# Fitting a nanobody to a DUF480 domain

A protein surface that mixes hydrocarbon with charge poses a chemical problem: a binder must cover the nonpolar groups closely without stripping water from charges it cannot pair. Here the target was a DUF480 domain-containing protein from Enterobacteriaceae, possibly a single domain of it, and the binder was a 126-residue nanobody. All structures and binding effects described here were computed rather than measured.

Target sequence: MNQRSLTPLEARVLAVLVEKESTVPDSYPLSANALTAGCNQKTARDPVMDVSEAEVLAAVEELKALH

Starting nanobody: QVQLQESGGGLVQAGGSLRLSCAASGSTSSIISMGWYRQAPGKEREFVAGISSVGSTNYADSVKGRFTISRDNAKNTVYLQMNSLKPEDTAVYYCAVSKTIGIRPGRFLVDGFDYWGQGTQVTVSS

Modelled complex:
């Protein structure tokens, strides 16, 4: 079975969720605002992103469809 | 806190149509997604359709092409138009709203499923 490649934003969303589950479990799961802030974090991110909450939520829906 | 009020369920013949509605009230400004799940007797609850606050939609394979989810942002209401109904669609249909997103084991993104309606019965007779 072929897997579709994730977009850069989809990959970032997953990475942020994995990171935050481990590092801040008391604040998990994340609100839309917290997830967007994590995606746009200036440190520990390569590349640095500046995405909107709307773009993040669209990526979340695409990711939910892949399972 | 979000309160959910479902309507539109009932008895319908195979091939028929129903439209479910779910109105959300309370703290609605932070809703990430609204959606529909269903549970038939003796089966696990299953995803049917979801719609994000920005209008992105997703459907279970078993309902694609027959069901349409939509939302009215002014009314904080989600709808499920169910066409070409089959006896296999018989279930209690639940409205669900999420304000959060997380990951299940196996790296599946899931809505937090913070709020659920009481359910509405849909019965499709042959």
């Amino acid at each position: 079975m072929n897997q579709r490649s994730l977009t850069p934003l989809e990959a970032r969303v997953l990475a942020v969720l994995v990171e935050k589950e481990s590092t801040v479990p008391d604040s998990y799961p994340l609100s839309a605002n917290a997830l967007t802030a994590g995606c746009n974090q200036k440190t520990a991110r390569d590349p640095v992103m500046d995405v909107s909450e709307a773009e993040v939520l669209a990526a979340v829906e695409e990711l939910k469809a892949l399972h | 806190q979000v309160q959910l009020q479902e309507s539109g369920g009932g008895l319908v013949q195979a091939g028929g149509s129903l439209r479910l509605s779910c109105a959300a009230s309370g703290s609605t400004s932070s809703i990430i997604s609204m959606g529909w799940y269903r549970q038939a007797p003796g089966k696990e609850r299953e995803f049917v359709a979801g719609i994000s606050s920005v209008g992105s939609t997703n459907y279970a394979d078993s309902v694609k092409g027959r069901f349409t989810i939509s939302r009215d942002n002014a009314k904080n209401t989600v709808y499920l138009q169910m066409n070409s109904l089959k006896p296999e669609d018989t279930a209690v249909y639940y409205c669900a709203v999420s304000k959060t997103i997380g990951i299940r084991p196996g790296r599946f993104l899931v809505d937090g499923f913070d709020y659920w309606g009481q359910g509405t019965q849909v019965t499709v007779s042959s």

Numbering runs sequentially along each chain, not by an antibody scheme. The site comprised helical target residues, including Leu17, Val60, Glu61 and Lys64, and loop residues, including Tyr28 through Ser31. Every change was made in the nanobody, on the best design so far, called the working design.

## Trial 1: I32L + T100I

Ile32 in CDR1 rested against target Ala32 and Leu57, and Thr100 in CDR3 against target Pro29 and Leu30. The variant ranked far lower and was dropped. It could not be placed on the target with confidence, so contacts cannot explain why such modest changes fared so poorly.

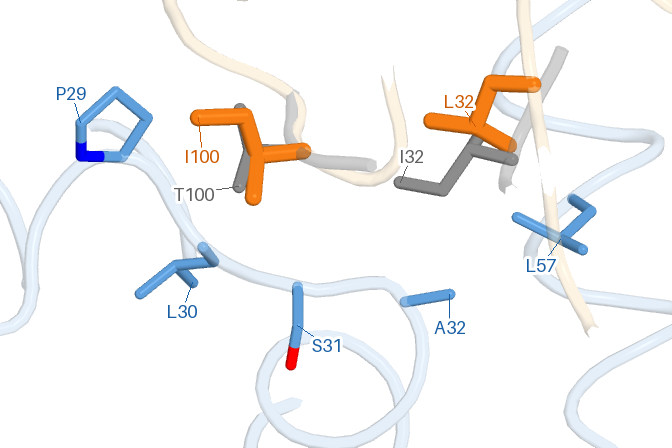
T100I and I32L near target Pro29, Leu30, Ala32 and Leu57, with old side chains gray, new ones orange and target residues blue. The close-ups each come from a single predicted structure, whose polar contacts are dashed; a bond that most other predictions lack is treated as absent in the text.

## Trial 2: K99Y + I103T

In CDR3, Lys99 grazed target Leu30 through Ala32, while Ile103 lay against target Leu17 and hydrogen-bonded through backbone to Tyr28. This pair underperformed in silico and was discarded. No reliable complex emerged, although a smaller, more polar threonine would plausibly cover Leu17 less well.

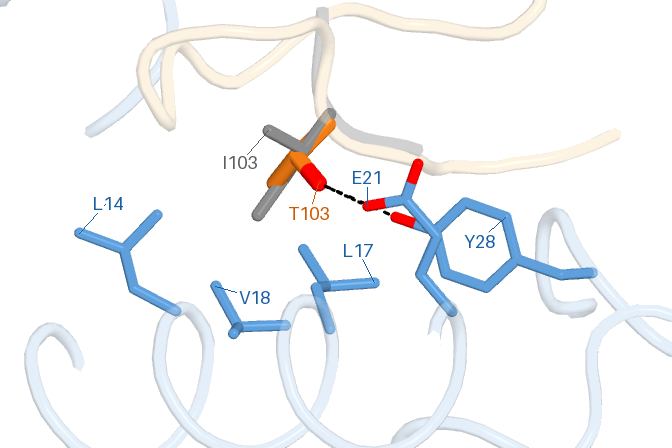
I103T beside target Leu17, Val18 and Tyr28.

## Trial 3: T100S + I103W

Thr100, on the target's Pro29 and Leu30, lost a methyl group, and Ile103, on its Leu17, became tryptophan. The result was a poorer predicted binder and was not kept. Its placement was uncertain, leaving lost packing and excess bulk as possible causes.

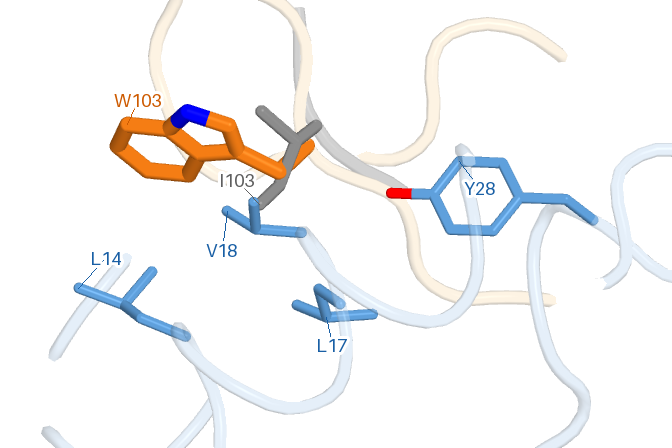
I103W near target Leu14, Leu17 and Tyr28.

## Trial 4: I103Y + R107F

Aromatic rings replaced Ile103, on target Leu17, and CDR3's Arg107, which only brushed target Leu14 and Val18. Computed binding stayed about level, and the starting design remained in use. Tyr103 kept the Tyr28 backbone bond but traded Leu17 for Val18, while Phe107 reached target His67. Gains and losses may have cancelled.

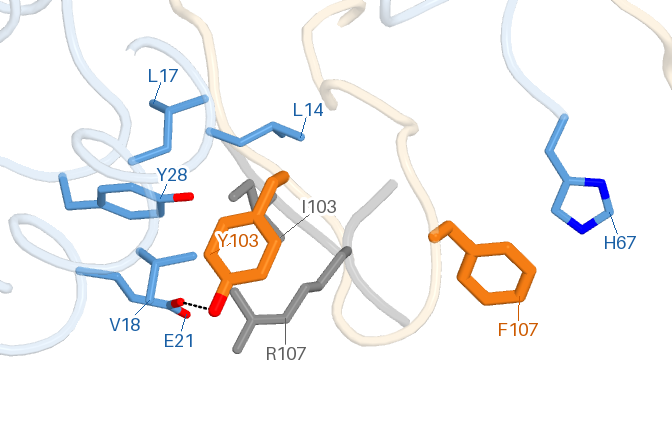
I103Y and R107F with target Leu17, Val18, Tyr28 and His67.

## Trial 5: N58D + D111Y

Asn58 in CDR2 made only glancing contact with target Glu61, Lys64 and Ala65. Asp111 in CDR3 formed a salt bridge with Lys64 but sat near the like charge of Glu61. Computed binding went up, and this became the working design.

Tyr111 packed against Val60 and Lys64 and hydrogen-bonded to Glu61. Asp58 had no lasting contact, and binder Ile32 slipped off target Ala32. Added packing and relief of repulsion may have outweighed the lost salt bridge, though the two changes were not separated.

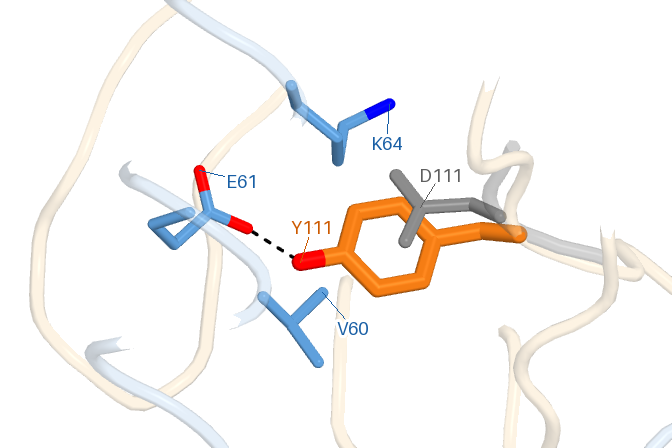
D111Y beside target Val60, Glu61 and Lys64.

## Trial 6: S30G + I103L

Ser30 in CDR1 had no steady partner, whereas Ile103 covered target Leu17. The variant outperformed the working design in silico and replaced it. Gly30 likewise made no lasting contact, but Leu103 reached both Leu17 and Val18 and retained the Tyr28 bond. Leucine branches farther from the backbone, which may suit this patch, although glycine could also have affected CDR1's shape.

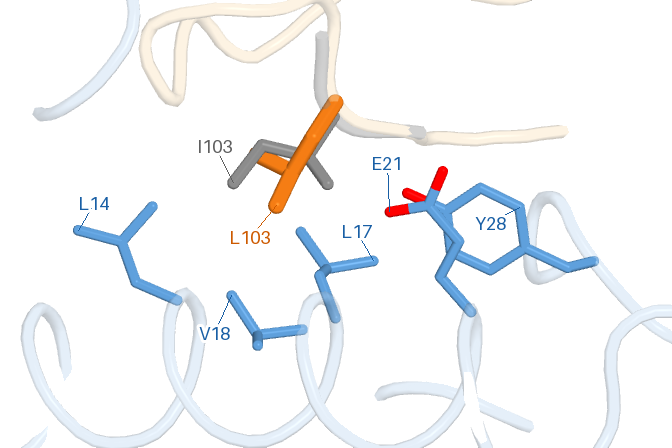
I103L near target Leu17, Val18 and Tyr28.

## Trial 7: R107I + Y111W

Arg107 skimmed target Leu14, Val18 and His67. Tyr111 lay across target Val60, Glu61 and Lys64, hydrogen-bonding to the glutamate. Computed binding fell sharply, and the pair was rejected. Ile107 met Leu14, and Trp111 kept the same neighbors without the hydrogen bond. A larger ring beside an unpaired carboxylate may have been costly, as may the removal of arginine.

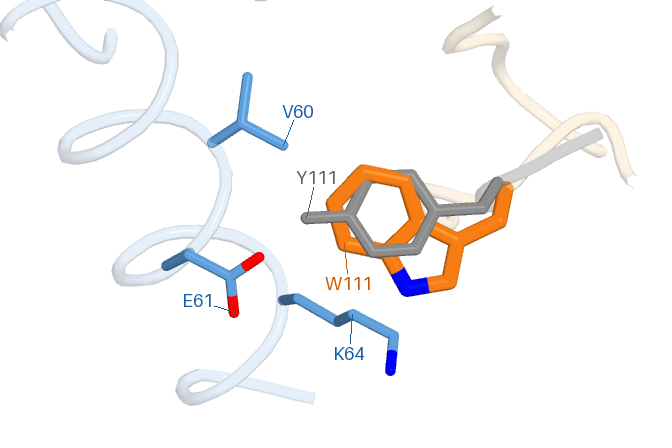
Y111W against target Val60, Glu61 and Lys64.

## Trial 8: L109R + Y111E

Charges replaced CDR3's Leu109, which nestled among target Leu17, Val60 and Leu63, and Tyr111, the partner of Glu61. The variant was a much poorer predicted binder and was set aside. Neither new residue held a steady contact. Binder Phe108 also left target His67, while Ile101 gained target Leu35. Arginine is hard to bury among hydrocarbons and may have displaced this stretch of loop.

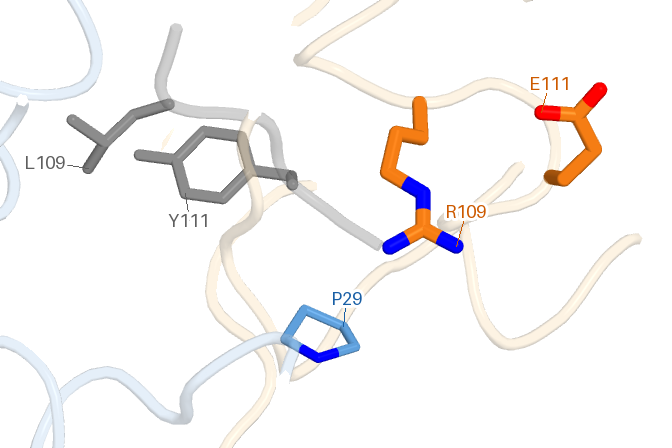
L109R and Y111E with target Pro29, the old binder superimposed on the new pose.

## Trial 9: L103P + L109T

Leu103 covered target Leu17 and Val18, and Leu109 covered Leu17, Val60 and Leu63. Replacing both was expected to hurt greatly, so the leucines stayed. No dependable pose was found. Proline restricts the backbone and threonine is short and polar, so either could have disturbed the packing around Leu17.

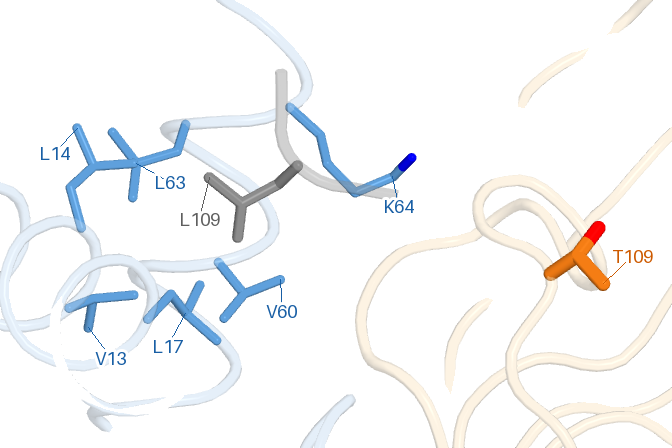
L109T superimposed on the earlier pose, near target Leu17, Val60 and Leu63.

## Trial 10: T100Y + L109I

Thr100 touched target Pro29 and Leu30, while Leu109 occupied the Leu17, Val60 and Leu63 patch. The ranking hardly moved, and the working design stood. Tyr100 added target Ser31. Ile109 kept Leu17 and Leu63, exchanging Val60 for Leu14 and Lys64. An aliphatic residue of the same size apparently served here, unless the tyrosine masked a loss.

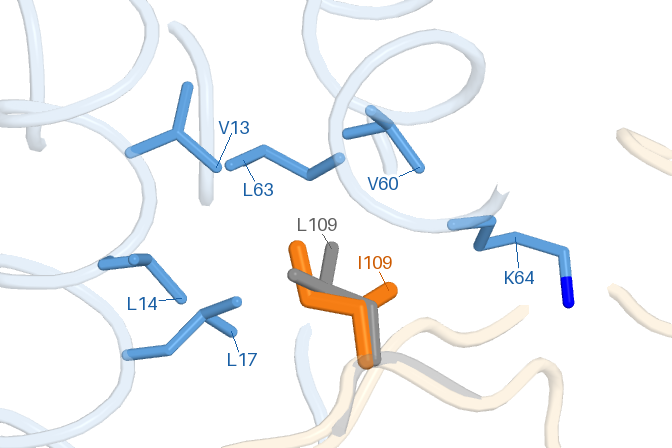
L109I among target Leu14, Leu17, Val60, Leu63 and Lys64.

## Trial 11: V54L + D58E

Two CDR2 side chains were lengthened: Val54, just short of firm contact with target Leu57, Ala58 and Glu61, and Asp58, which had no steady partner. The variant ranked higher and was adopted.

Leu54 settled onto all of those helix residues, while Glu58 only grazed target Lys64. Binder Ser52 and Ser56 switched from packing against Glu61 to hydrogen-bonding with it. Longer reach probably closed a gap, with the hydroxyls helping to satisfy the carboxylate.

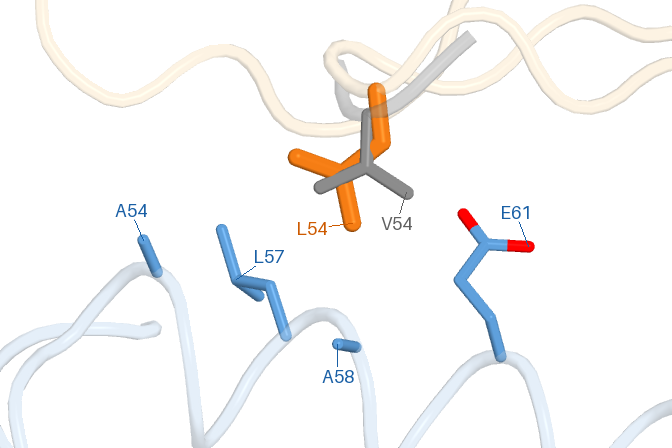
V54L beside target Leu57, Ala58 and Glu61.

## Trial 12: L109T + Y111E

Leu109 now touched target Leu17, Val60, Leu63 and Lys64, and Tyr111 packed on Val60 and Lys64 while bonding to Glu61. With both replaced, the design underperformed badly in silico and was abandoned. The model gave no trustworthy complex. Each change had already appeared in a losing pair, so neither could be singled out.

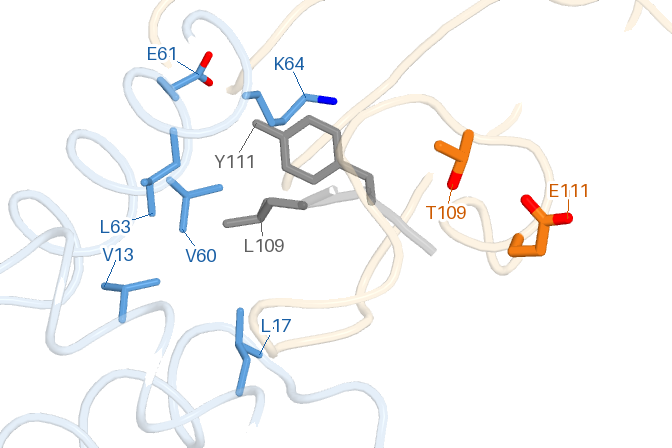
L109T and Y111E superimposed on the earlier pose, near target Leu17, Val60, Glu61 and Lys64.

## Trial 13: I32D + L103Q

Polar residues replaced Ile32, on target Ala32 and Leu57, and Leu103, on target Leu17 and Val18. Computed binding dropped steeply, and neither change was retained. The pose was unresolved, but burying a carboxylate or amide against hydrocarbon would sacrifice hydration with nothing in return.

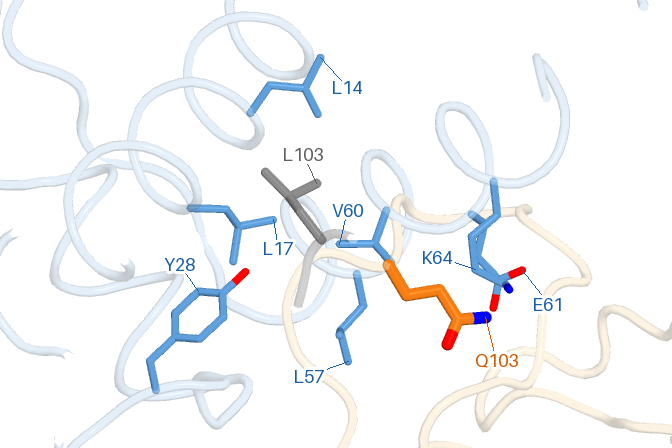
L103Q superimposed on the earlier pose, with target Leu17, Tyr28 and Leu57 among the residues drawn.

## Trial 14: G102L + Y111E

Gly102 in CDR3 passed lightly by target Leu17, Tyr28 and Pro29. Tyr111 still contacted target Val60, Glu61 and Lys64. This combination was a better predicted binder and became the working design.

Leu102 packed against the rings of Tyr28 and Pro29, surface that glycine could hardly cover. Glu111 gave up Val60 and Glu61 but formed a salt bridge with Lys64. Because this glutamate was accommodated with Leu109 intact, the losses in trials 8 and 12 more likely arose at position 109, although Leu102 may have offset some cost here.

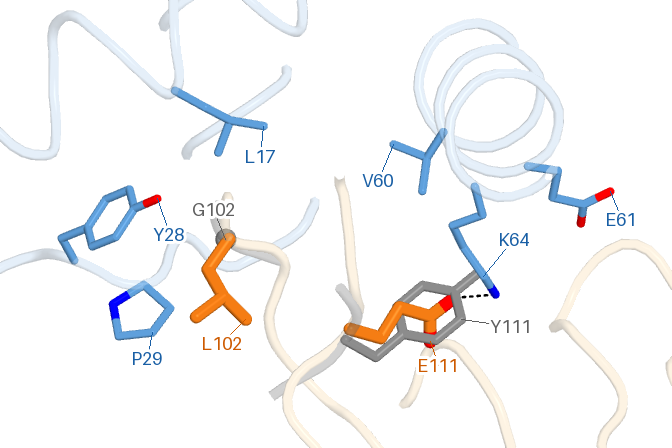
G102L and Y111E with target Tyr28, Pro29, Glu61 and Lys64.

## Trial 15: S33A + P105F

Ser33 in CDR1 had slight contact with target Lys64, and Pro105 in CDR3 had no steady contact. The variant ranked much lower and was dropped. It lacked a convincing pose, and the old contacts do not explain the loss. The proline may have held CDR3 in shape.

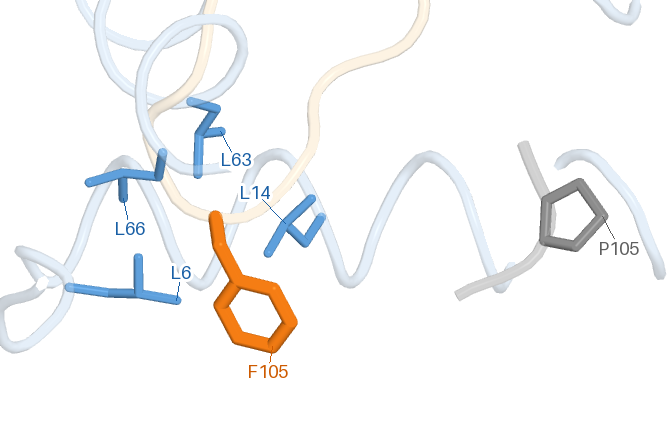
P105F superimposed on the earlier pose, with target Leu6, Leu14, Leu63 and Leu66.

## Trial 16: L103F + F108L

Two CDR3 residues swapped identities: Leu103, on target Leu17 and Val18, and Phe108, on target His67. The swap was expected to hurt and was not adopted. Phe103 kept Val18 and the Tyr28 bond but, like tyrosine earlier, missed Leu17. Leu108 moved to target Leu14 and Leu66, binder Arg107 took over His67, and Ile32 lost target Ala32. The new contacts apparently did not repay those surrendered.

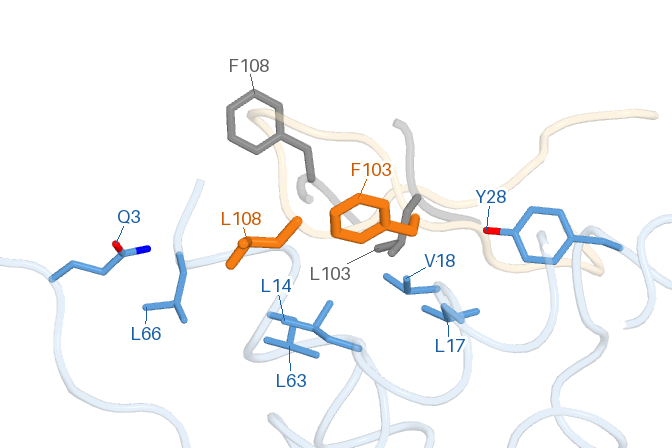
L103F and F108L near target Leu14, Leu17, Val18 and Leu66.

## Trial 17: I101W + F108Y

Ile101 in CDR3 sat among target Leu17, Leu35 and Val60, with a backbone-to-backbone hydrogen bond to Leu30. Phe108 lay on target His67. Computed binding went far down, so the working design was unchanged.

Tyr108 stayed on His67. Trp101 kept the backbone bond, Leu35 and Val60, but traded Leu17 for target Ala32 and Leu57. Binder Ile32, Leu54 and Glu111 each lost packing, suggesting that the bulky indole wedged the surfaces apart.

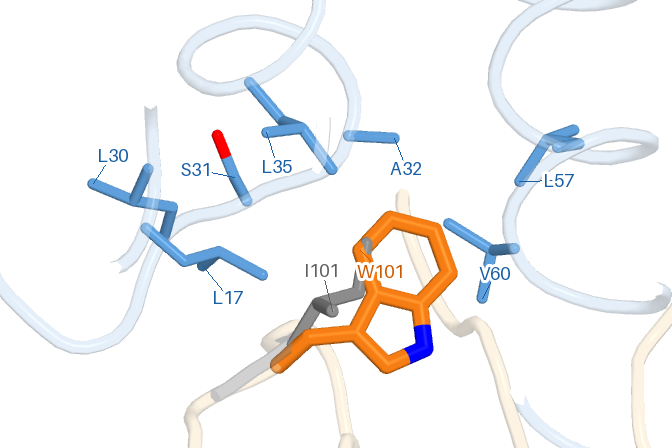
I101W among target Leu17, Leu30, Leu35, Leu57 and Val60.

## Trial 18: I32M + L103K

Ile32 touched target Ala32, and Leu103 covered target Leu17 and Val18. The variant fell far behind in silico and was rejected. Met32 shifted to target Leu57, while Lys103 turned toward target Glu21 and Tyr28, without the backbone bond. Binder Leu54 lost Leu57, and Ile101 lost Val60. The lysine probably sought more polar surroundings, leaving the hydrophobic patch uncovered.

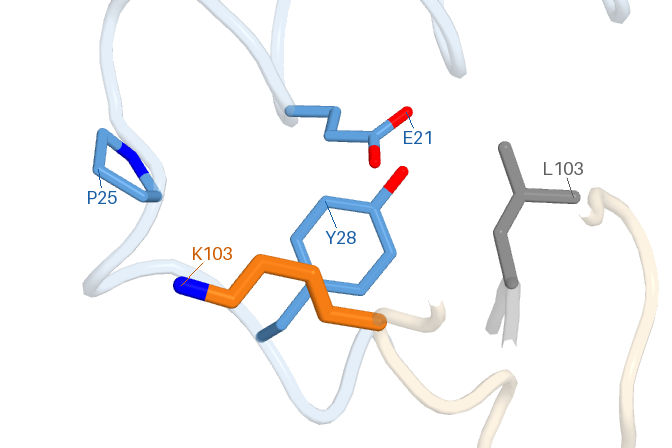
L103K near target Glu21, Pro25 and Tyr28, the old binder superimposed on the new pose.

## The final design

The design from trial 14 was the best overall. It ranked far above the start, with a confidently predicted interface, and carried S30G + V54L + N58E + G102L + I103L + D111E.

Final nanobody: QVQLQESGGGLVQAGGSLRLSCAASGSTSGIISMGWYRQAPGKEREFVAGISSLGSTEYADSVKGRFTISRDNAKNTVYLQMNSLKPEDTAVYYCAVSKTILLRPGRFLVEGFDYWGQGTQVTVSS

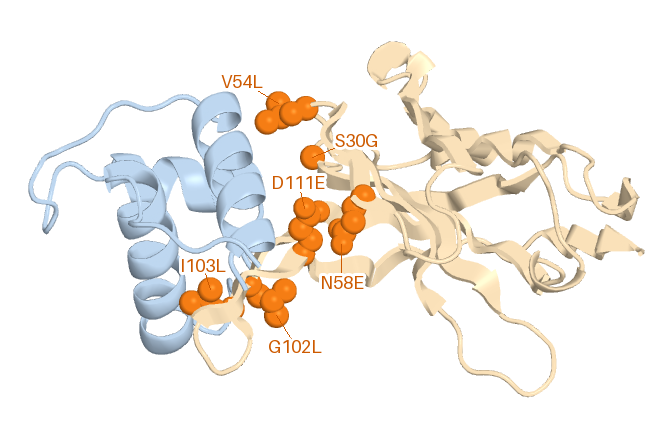
The final complex, with the target pale blue, the binder pale orange and side chains that differ from the start as orange spheres.

## What this target asks of a binder

The predictions favor a core of medium-sized aliphatic side chains around target Leu17, supplied by binder Ile101, Leu103 and Leu109, with isoleucine apparently tolerated at 109. Backbone hydrogen bonds from position 101 to target Leu30 and from 103 to Tyr28 hold CDR3 along the target's loop. Around this core, the favored designs extended nonpolar coverage with Leu102 on target Tyr28 and Pro29 and Leu54 on Leu57 and Ala58, while keeping Ile32 on Ala32 and Phe108 on His67.

At the charged rim, the predictions favor hydroxyl donors such as binder Ser52 for target Glu61. Position 111 accommodated either a tyrosine bonding to Glu61 or a glutamate pairing with Lys64.

Changes came in pairs, so individual effects remain inferences. The predictions nevertheless argue against charged or small polar residues at 103 and 109, charge at 32 and tryptophan at 101, 103 or 111. They also counsel caution in replacing Pro105, which may shape the loop without contacting the target.